How a Nanobody Meets the Helical Face of an HPt Domain

The target is an HPt domain-containing protein from Cytophagales; the sequence shown may be one domain of it. HPt domains pass phosphoryl groups between proteins in bacterial signalling.

Target sequence: MPENNHKNKSLIESLAELSKDDPAFRKEMDVLFIETLQEFMASFQQGMQQANLDTLSFAIHKIKFAVQIYGIQSLYNEAEKGRQLIQSKRQTPQIVQQMIANVGQLCQQQINQLKQQLGKA

The binder is a nanobody of 116 residues, numbered here sequentially along the chain.

Starting design: QVQLVESGGGLVRTGGSLRLSCAASGSSAFIFRVKWYRQAPGLQREWIATINIFQSLSYASSVEGRFTGSRENEETVYLYLNNLEPEDTAVYYCEVRLRGSSQDYWGQGTQVTVSS

Predicted structure:
Amino acid sequence: MPENNHKNKSLIESLAELSKDDPAFRKEMDVLFIETLQEFMASFQQGMQQANLDTLSFAIHKIKFAVQIYGIQSLYNEAEKGRQLIQSKRQTPQIVQQMIANVGQLCQQQINQLKQQLGKA
Amino acid sequence: QVQLVESGGGLVRTGGSLRLSCAASGSSAFIFRVKWYRQAPGLQREWIATINIFQSLSYASSVEGRFTGSRENEETVYLYLNNLEPEDTAVYYCEVRLRGSSQDYWGQGTQVTVSS
Repeated sequence: MPENNHKNKSLIESLAELSKDDPAFRKEMDVLFIETLQEFMASFQQGMQQANLDTLSFAIHKIKFAVQIYGIQSLYNEAEKGRQLIQSKRQTPQIVQQMIANVGQLCQQQINQLKQQLGKA
Repeated sequence: QVQLVESGGGLVRTGGSLRLSCAASGSSAFIFRVKWYRQAPGLQREWIATINIFQSLSYASSVEGRFTGSRENEETVYLYLNNLEPEDTAVYYCEVRLRGSSQDYWGQGTQVTVSS
């Protein structure tokens, strides 16, 4: 490679630039991101309900790159709060359900926006 | 013209490790998704792993926990094969979807041979 950039940073920049300059590529990304968000919702709920730190850490890691590209850091931050709660072992059923709902709402709002954009062609 | 090259195969003993590489070359090559397959003699081609543009990974149950994929950059993906067993002996192929392409590209394959 002609530059000595960090792998993730260079790829994020390339994807961001291509998504602005290539509408067809952006649609492909959006479809994949919808699928990614749907998988994340399920994995996050499962990890929270089972108090499974490995499931949570894996799910959050899988979504991290995509949320950086789409600029939805609030989703990442909320999910990480859920993981930290489970790590502390101070969760209650009520707080667990509230955090599942918060993350689910953020995911669904993004999914709805993406589907609306894809419908406009 | 886009060219797709798998490399990194070879002969290893049981328990050994290899790193396979799947590289796309050509002007503006950008990997959207890589699927790894393998084909042992006399058998059908078997899907073993997928790596997408968000670095999300999925694996066939036969290799989960032993094989790990990673994306190196826009044009190159690796598959790390660990704790290899004789039944992992096969030609390994990558099937690549590139940005904006309506078709998938296949490489020529790289031979992995695991001996006792």

The site lies mostly on helices of the target. Its nonpolar residues include L11, L15, L18, F25, M29, L32, F33, A66, I69 and Y70, and among them sit polar or charged ones such as S14, D22, E28, T36 and K62. In the starting design, the binder's F30 and F32 (CDR1) and I53 and F54 (CDR2) rest against the nonpolar surface. N52 in CDR2 touches L32, and R99 in CDR3 forms a salt bridge with D22. From the framework, R71 meets L11 and E74 hydrogen-bonds to S14.

Structures and binding changes alike are a computational model's predictions, not observations. Each round below tests replacements on the parent, meaning the best design so far.

1. The first round combines F54Y in CDR2 with R99Y in CDR3. The pair is predicted to bind far more weakly than the parent, which stays unchanged. In the parent, F54 sits among the target's L32, F33, A66, I69 and Y70, while R99 lies against L18 and F25 and pairs with D22. The model does not place either tyrosine reliably, so their new contacts cannot be described. One likely factor is charge: tyrosine cannot replace arginine's salt bridge to D22.

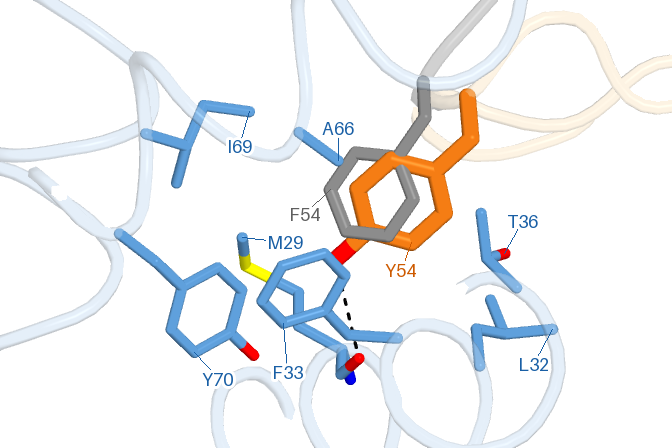
F54Y in close-up, with the old side chain gray, the new one orange and target residues including L32, F33, A66 and Y70 in blue. Each close-up shows one of several predicted models, with close polar atoms joined by dashes; the text goes by what most predictions agree on, which may be fewer bonds.

2. Two neighbors in CDR2 change together, Q55K and S56Q. The double replacement ranks higher in the predictions and becomes the new parent. Q55 and S56 make only slight contact with the target. K55 now lies along L11 and F65, and Q56 hydrogen-bonds to T36 and to the backbone of K62 while resting against both residues. F30 also gains contact with F25. Glutamine's longer, polar side chain probably helps it reach partners that serine does not, though the two replacements are not tested apart.

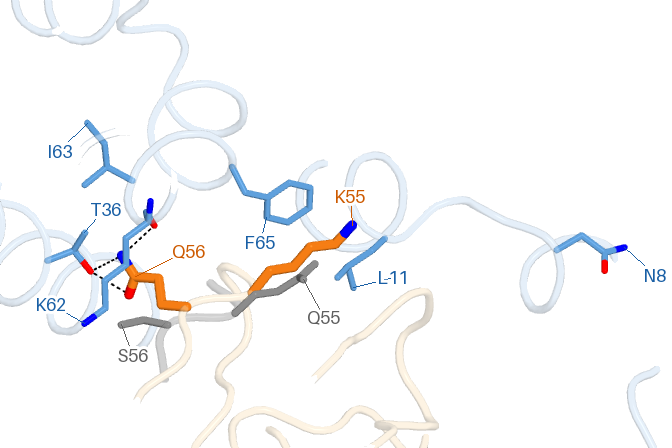
Q55K and S56Q beside the target's L11, T36, K62 and F65.

3. F30Q in CDR1 is joined by K55I in CDR2. The predicted effect is negative, and the parent stands. F30 touches L11, S14, L15, L18 and F25; Q30 keeps no lasting contact with any of them. I55 still meets F65 but loses L11. The binder also shifts, and I53 leaves L15. A polar glutamine probably suits this largely nonpolar patch less well than phenylalanine, although K55I may share the blame.

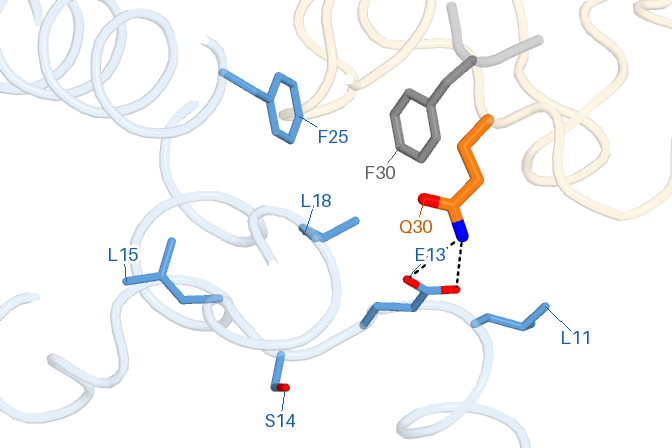
F30Q near the target's L11, S14, L15, L18 and F25.

4. This round brings K55V in CDR2 and G100R in CDR3. Together they score below the parent in the predictions, so it is kept. V55 holds on to F65 but not L11, which K55 also touches. G100 only grazes E28, and R100 does no more than graze D22, forming no salt bridge despite its charge. I53 again loses L15. Valine's shorter side chain may explain the lost contact with L11; the share of each replacement in the result stays open.

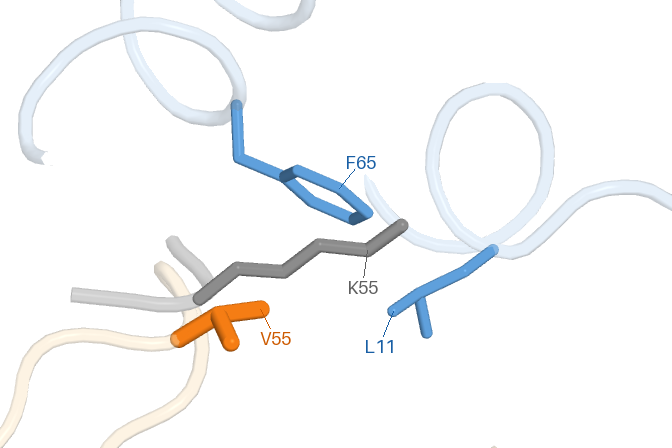
K55V with the target's L11 and F65.

5. F54N and L57F, both in CDR2, are tried next. The pair is computed to be highly unfavorable, far below the parent, which is retained. F54 fills a nonpolar setting of L32, F33, A66, I69 and Y70, whereas L57 has only a glancing contact with K62. Neither new side chain is placed with confidence. A small, polar asparagine is probably a poor substitute for an aromatic ring in such surroundings, but the effect of L57F cannot be separated out.

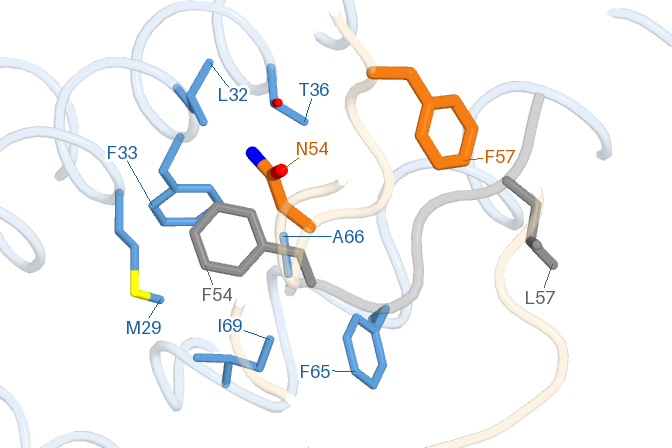
F54N and L57F, with target residues including L32, F33, F65, A66 and I69.

6. F30L in CDR1 accompanies R97K in CDR3. The combination is predicted to bind more tightly and is carried forward as the parent. L30 touches only F25, giving up F30's contacts with L11, S14, L15 and L18. R97 has no stable contact with the target, while K97 forms a salt bridge with E28. That new pairing of opposite charges is a plausible source of the gain, but the round does not isolate it.

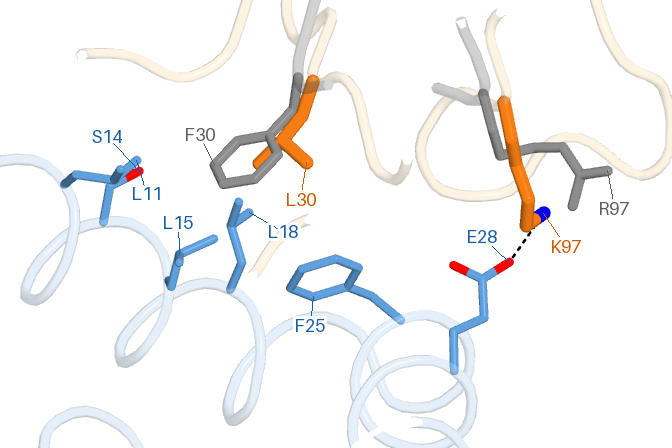
F30L and R97K, with target residues including L15, L18, F25 and E28.

7. In CDR2, N52F and Q56K are introduced together. They rank far lower than the parent by prediction, and the parent remains. N52 meets only L32; F52 reaches F25 and E28 as well. Q56 gives up its hydrogen bonds to T36 and the backbone of K62, and K56 instead contacts L32 and forms a salt bridge with E35. The whole binder settles differently. Phenylalanine's bulk at position 52 may disfavor the parent's arrangement, and the local gains evidently do not compensate.

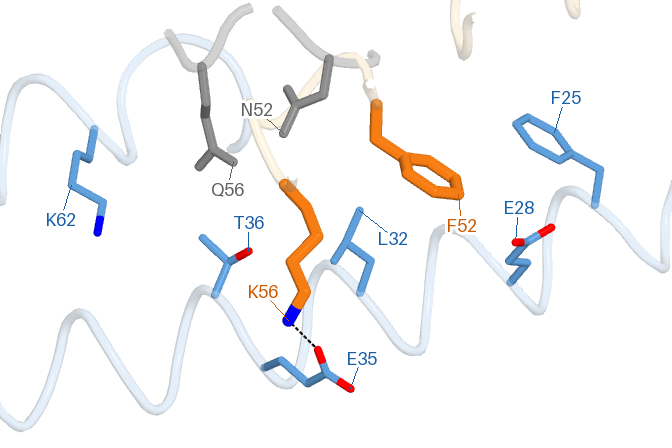
N52F and Q56K, with target residues including F25, E28, L32, E35 and K62.

8. The next replacements are L30A in CDR1 and K55S in CDR2. The predicted effect is strongly negative, and the parent is unchanged. L30 rests against F25, but A30 has no lasting contact. K55 rests against F65, which S55 only brushes. Both new side chains are smaller, which probably accounts for the lost contacts, but the round cannot say which loss matters more.

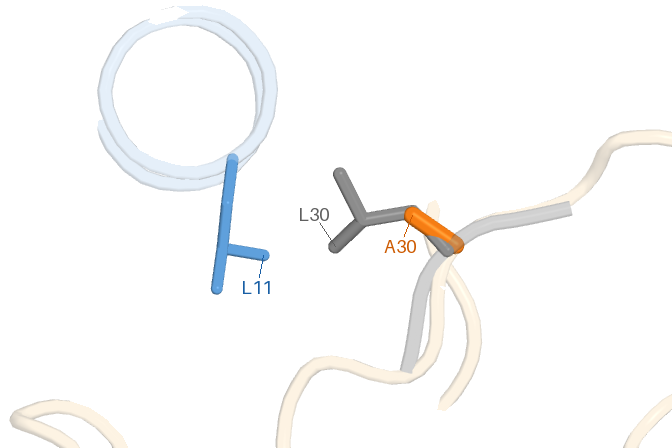
L30A near the target's L11, with the old binder laid onto the new pose.

9. N52M and Q56E again alter two CDR2 positions at once. The pair scores below the parent in the model, so nothing is carried forward. M52 touches F25 as well as L32, more than N52 does. E56, however, loses contact with T36 and K62, including both of Q56's hydrogen bonds, and the binder adopts another placement. The lost polar contacts fit the result, but the contacts do not explain why an acidic side chain fails to stay near the basic K62.

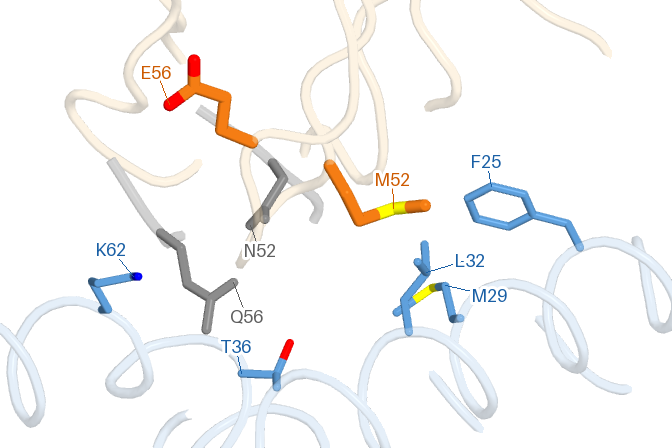
N52M and Q56E, with target residues including F25, L32, T36 and K62.

10. F54L and Q56A, also in CDR2, make up this round. They are computed to be unfavorable, and the parent holds. L54 still meets L32, F33 and A66 but no longer I69 or Y70. A56 rests against K62 without either of Q56's hydrogen bonds, as expected of a side chain with no polar group. S58 gains a hydrogen bond to K62, while L30 loses F25. The two replacements cannot be weighed separately.

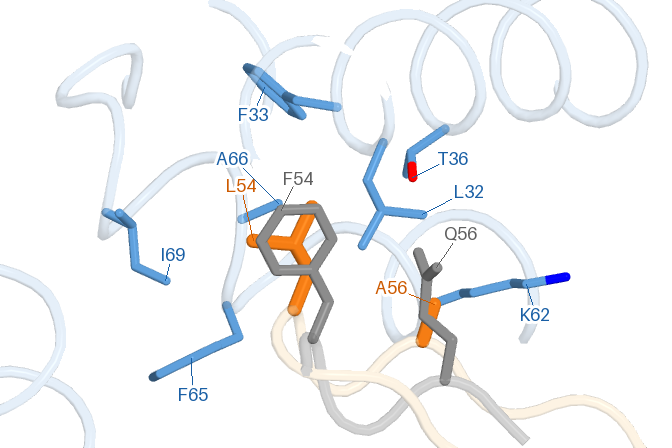
F54L and Q56A, with target residues including L32, F33, T36, K62 and A66.

11. V34A in CDR1 is paired with I53V in CDR2. This version ranks higher in the predictions and becomes the parent. Residue 34 has no stable contact with the target before or after, and V53 keeps I53's contact with L15. The one listed gain is elsewhere, where F54 now also touches M29. The contacts therefore explain little of the improvement, and neither replacement can claim it.

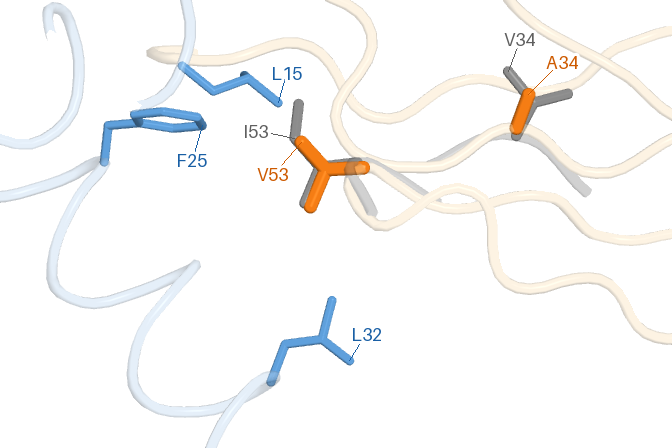
I53V and V34A, with the target's L15, F25 and L32.

12. F54I and K55M, side by side in CDR2, come next. The design is predicted to bind far more weakly, leaving the parent in place. I54 keeps L32, F33 and A66 and adds T36, but loses M29, I69 and Y70. M55 meets F65 just as K55 does. V53 gains F25 and Q56 a hydrogen bond to E39, yet Q56 loses its bond to the backbone of K62 and L30 loses L15. Isoleucine, smaller and not aromatic, may be a poor stand-in for F54, though K55M also removes a charge.

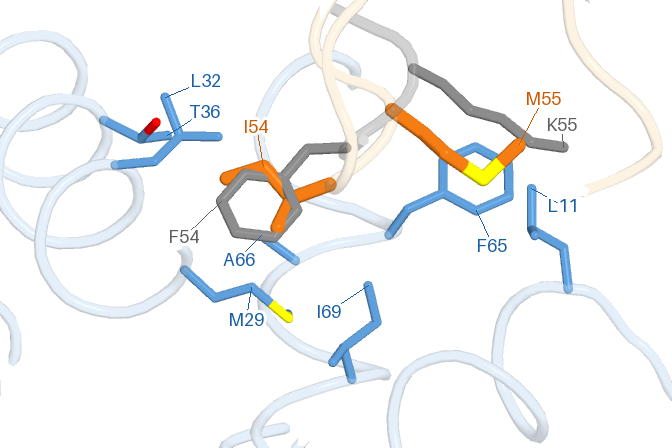
F54I and K55M, with target residues including M29, L32, F65, A66 and I69.

13. N52Y in CDR2 is combined with R99G in CDR3. The pair falls far below the parent in predicted rank and is dropped. Y52 adds a hydrogen bond to E28 and touches it as well as L32. G99 only skims S14, losing L18, F25 and the salt bridge with D22. The binder shifts: F32 trades E28 for S14, L15 and L18, and L30 leaves L15 and F25. Glycine has no side chain to pair with D22, a likely contributor here, though N52Y changes too.

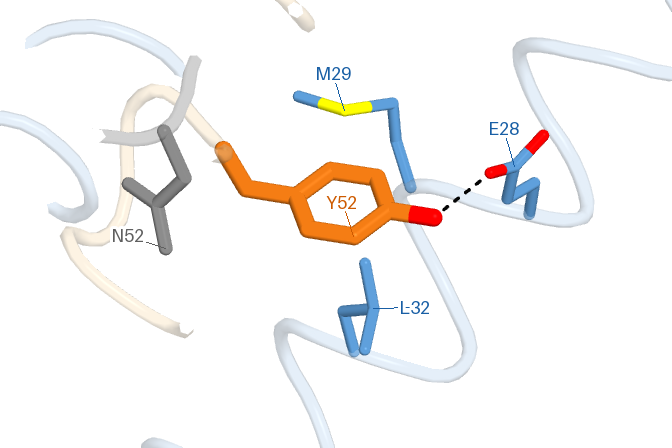
N52Y near the target's E28, M29 and L32.

14. Two aromatic residues are replaced at once, F32L in CDR1 and F54L in CDR2. The predicted effect is negative and large, so the parent stays. F32 touches F25, E28, M29 and L32, but L32 of the binder keeps only F25. L54 loses M29, I69 and Y70. V53 gains F25, yet Q56 loses its hydrogen bond to T36 and its contact with K62, and K97 loses its salt bridge with E28. Leucine's smaller side chain probably covers less of the nonpolar surface at one or both positions.

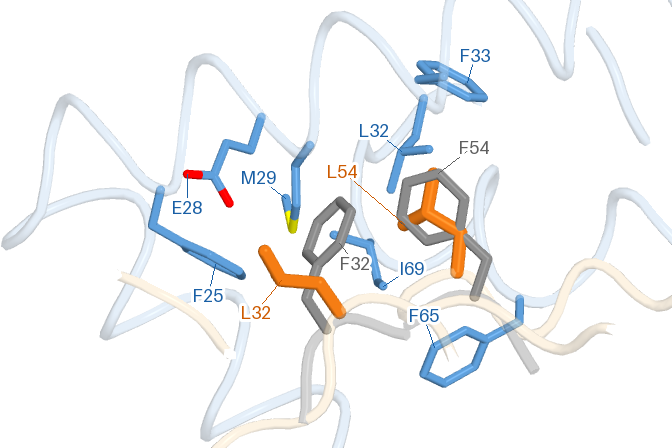
F54L and F32L, with target residues including F25, E28, M29, F33 and I69.

15. V53F in CDR2 appears with K97H in CDR3. By computation the pair is much less favorable than the parent, which is kept. F53 touches F25 and M29 but gives up V53's contact with L15. H97 replaces the salt bridge to E28 with a hydrogen bond. L30 also loses L15, and F54 loses M29. Histidine is often uncharged near neutral pH, so it may be a weaker partner for E28 than lysine; the larger F53 may also contribute.

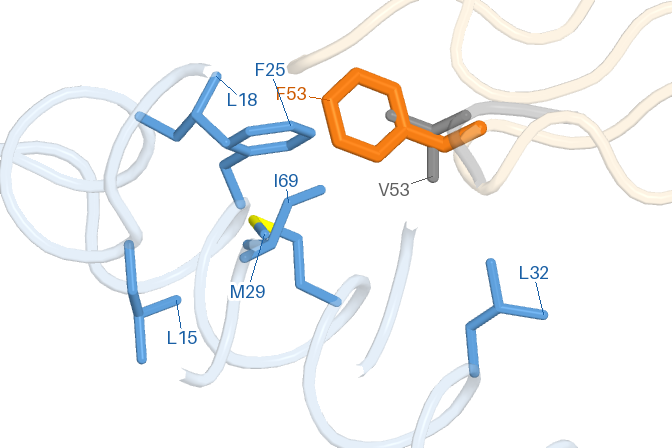
V53F, with target residues including L15, F25, M29 and L32.

16. CDR2 now receives N52Y and F54L. They score far below the parent in the predictions, and it is retained. Y52 again hydrogen-bonds to E28 and touches L32. L54 keeps M29, L32, F33 and A66 but not I69 or Y70. As the binder shifts, its R33 gains F25 and a salt bridge with E28, and F32 exchanges E28 for L18, while L30 loses L15 and F25. Leucine's smaller size may underlie the contacts lost at position 54, but the added polar contacts are not enough to offset the whole change.

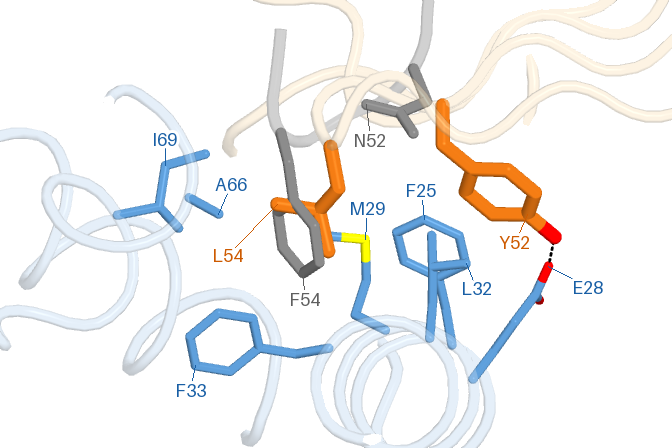
F54L and N52Y, with target residues including E28, L32, F33, A66 and I69.

17. L98F and G100N both fall in CDR3. The pair is predicted to bind more tightly than the parent and replaces it. Residue 98 has no lasting contact with the target in either form. N100 hydrogen-bonds to D22 and to the backbone of F25, rests against A24 and F25, and uses its own backbone to hydrogen-bond to E28. Elsewhere, K55 regains L11 and E72 forms a backbone-to-backbone hydrogen bond with L11, while L30 loses L15. Asparagine's polar side chain, absent in glycine, probably helps, but L98F is not tested apart from it.

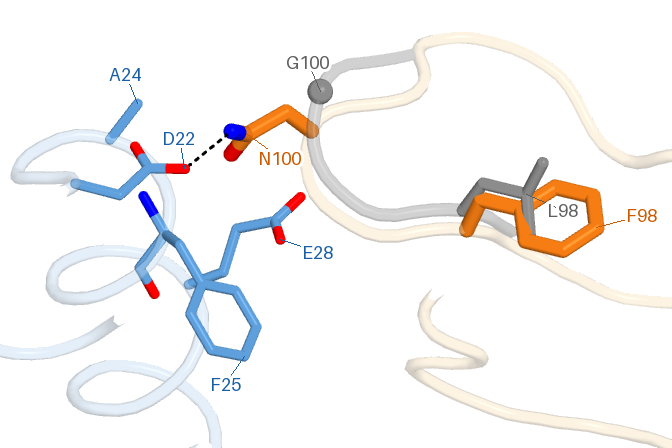
G100N and L98F, with the target's D22, A24, F25 and E28.

This last parent is the best design overall, predicted to bind far more tightly than the starting one. It carries F30L, V34A, I53V, Q55K, S56Q, R97K, L98F and G100N.

Final design: QVQLVESGGGLVRTGGSLRLSCAASGSSALIFRAKWYRQAPGLQREWIATINVFKQLSYASSVEGRFTGSRENEETVYLYLNNLEPEDTAVYYCEVKFRNSSQDYWGQGTQVTVSS

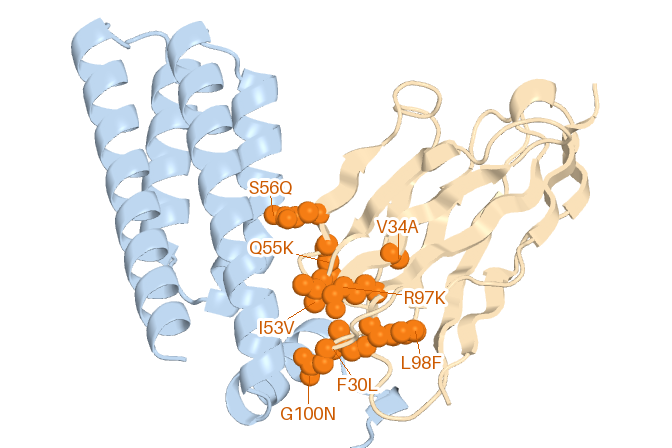
The whole final complex, with the target pale blue, the binder pale orange and the side chains that differ from the start shown as orange spheres.

What this target wants from a binder, as far as the predictions go, is a nonpolar core edged with well-matched polar contacts. Every round was a pair, so these lessons are tendencies, not isolated effects.

At position 54, the predictions favor phenylalanine against M29, L32, F33, A66, I69 and Y70; every round replacing it, with tyrosine, asparagine, leucine or isoleucine, ranks lower. F32 also appears worth keeping, on the evidence of one round. Position 30 favors a nonpolar side chain: leucine is accepted, while glutamine and alanine accompany losses. At position 53, valine is accepted and phenylalanine is not.

Around this core, the predictions favor a long, neutral, polar glutamine at 56 for T36 and K62, and lysine at 55 along L11 and F65. In CDR3 they favor positive charge at 99 for D22, lysine at 97 for E28 and asparagine at 100 for D22 and F25.

The choices to avoid are larger side chains in place of N52, since phenylalanine, methionine and tyrosine all gain local contacts in rounds that rank lower, and the loss of R99's charge. A new contact is not enough by itself: it must come without disturbing the rest of the interface.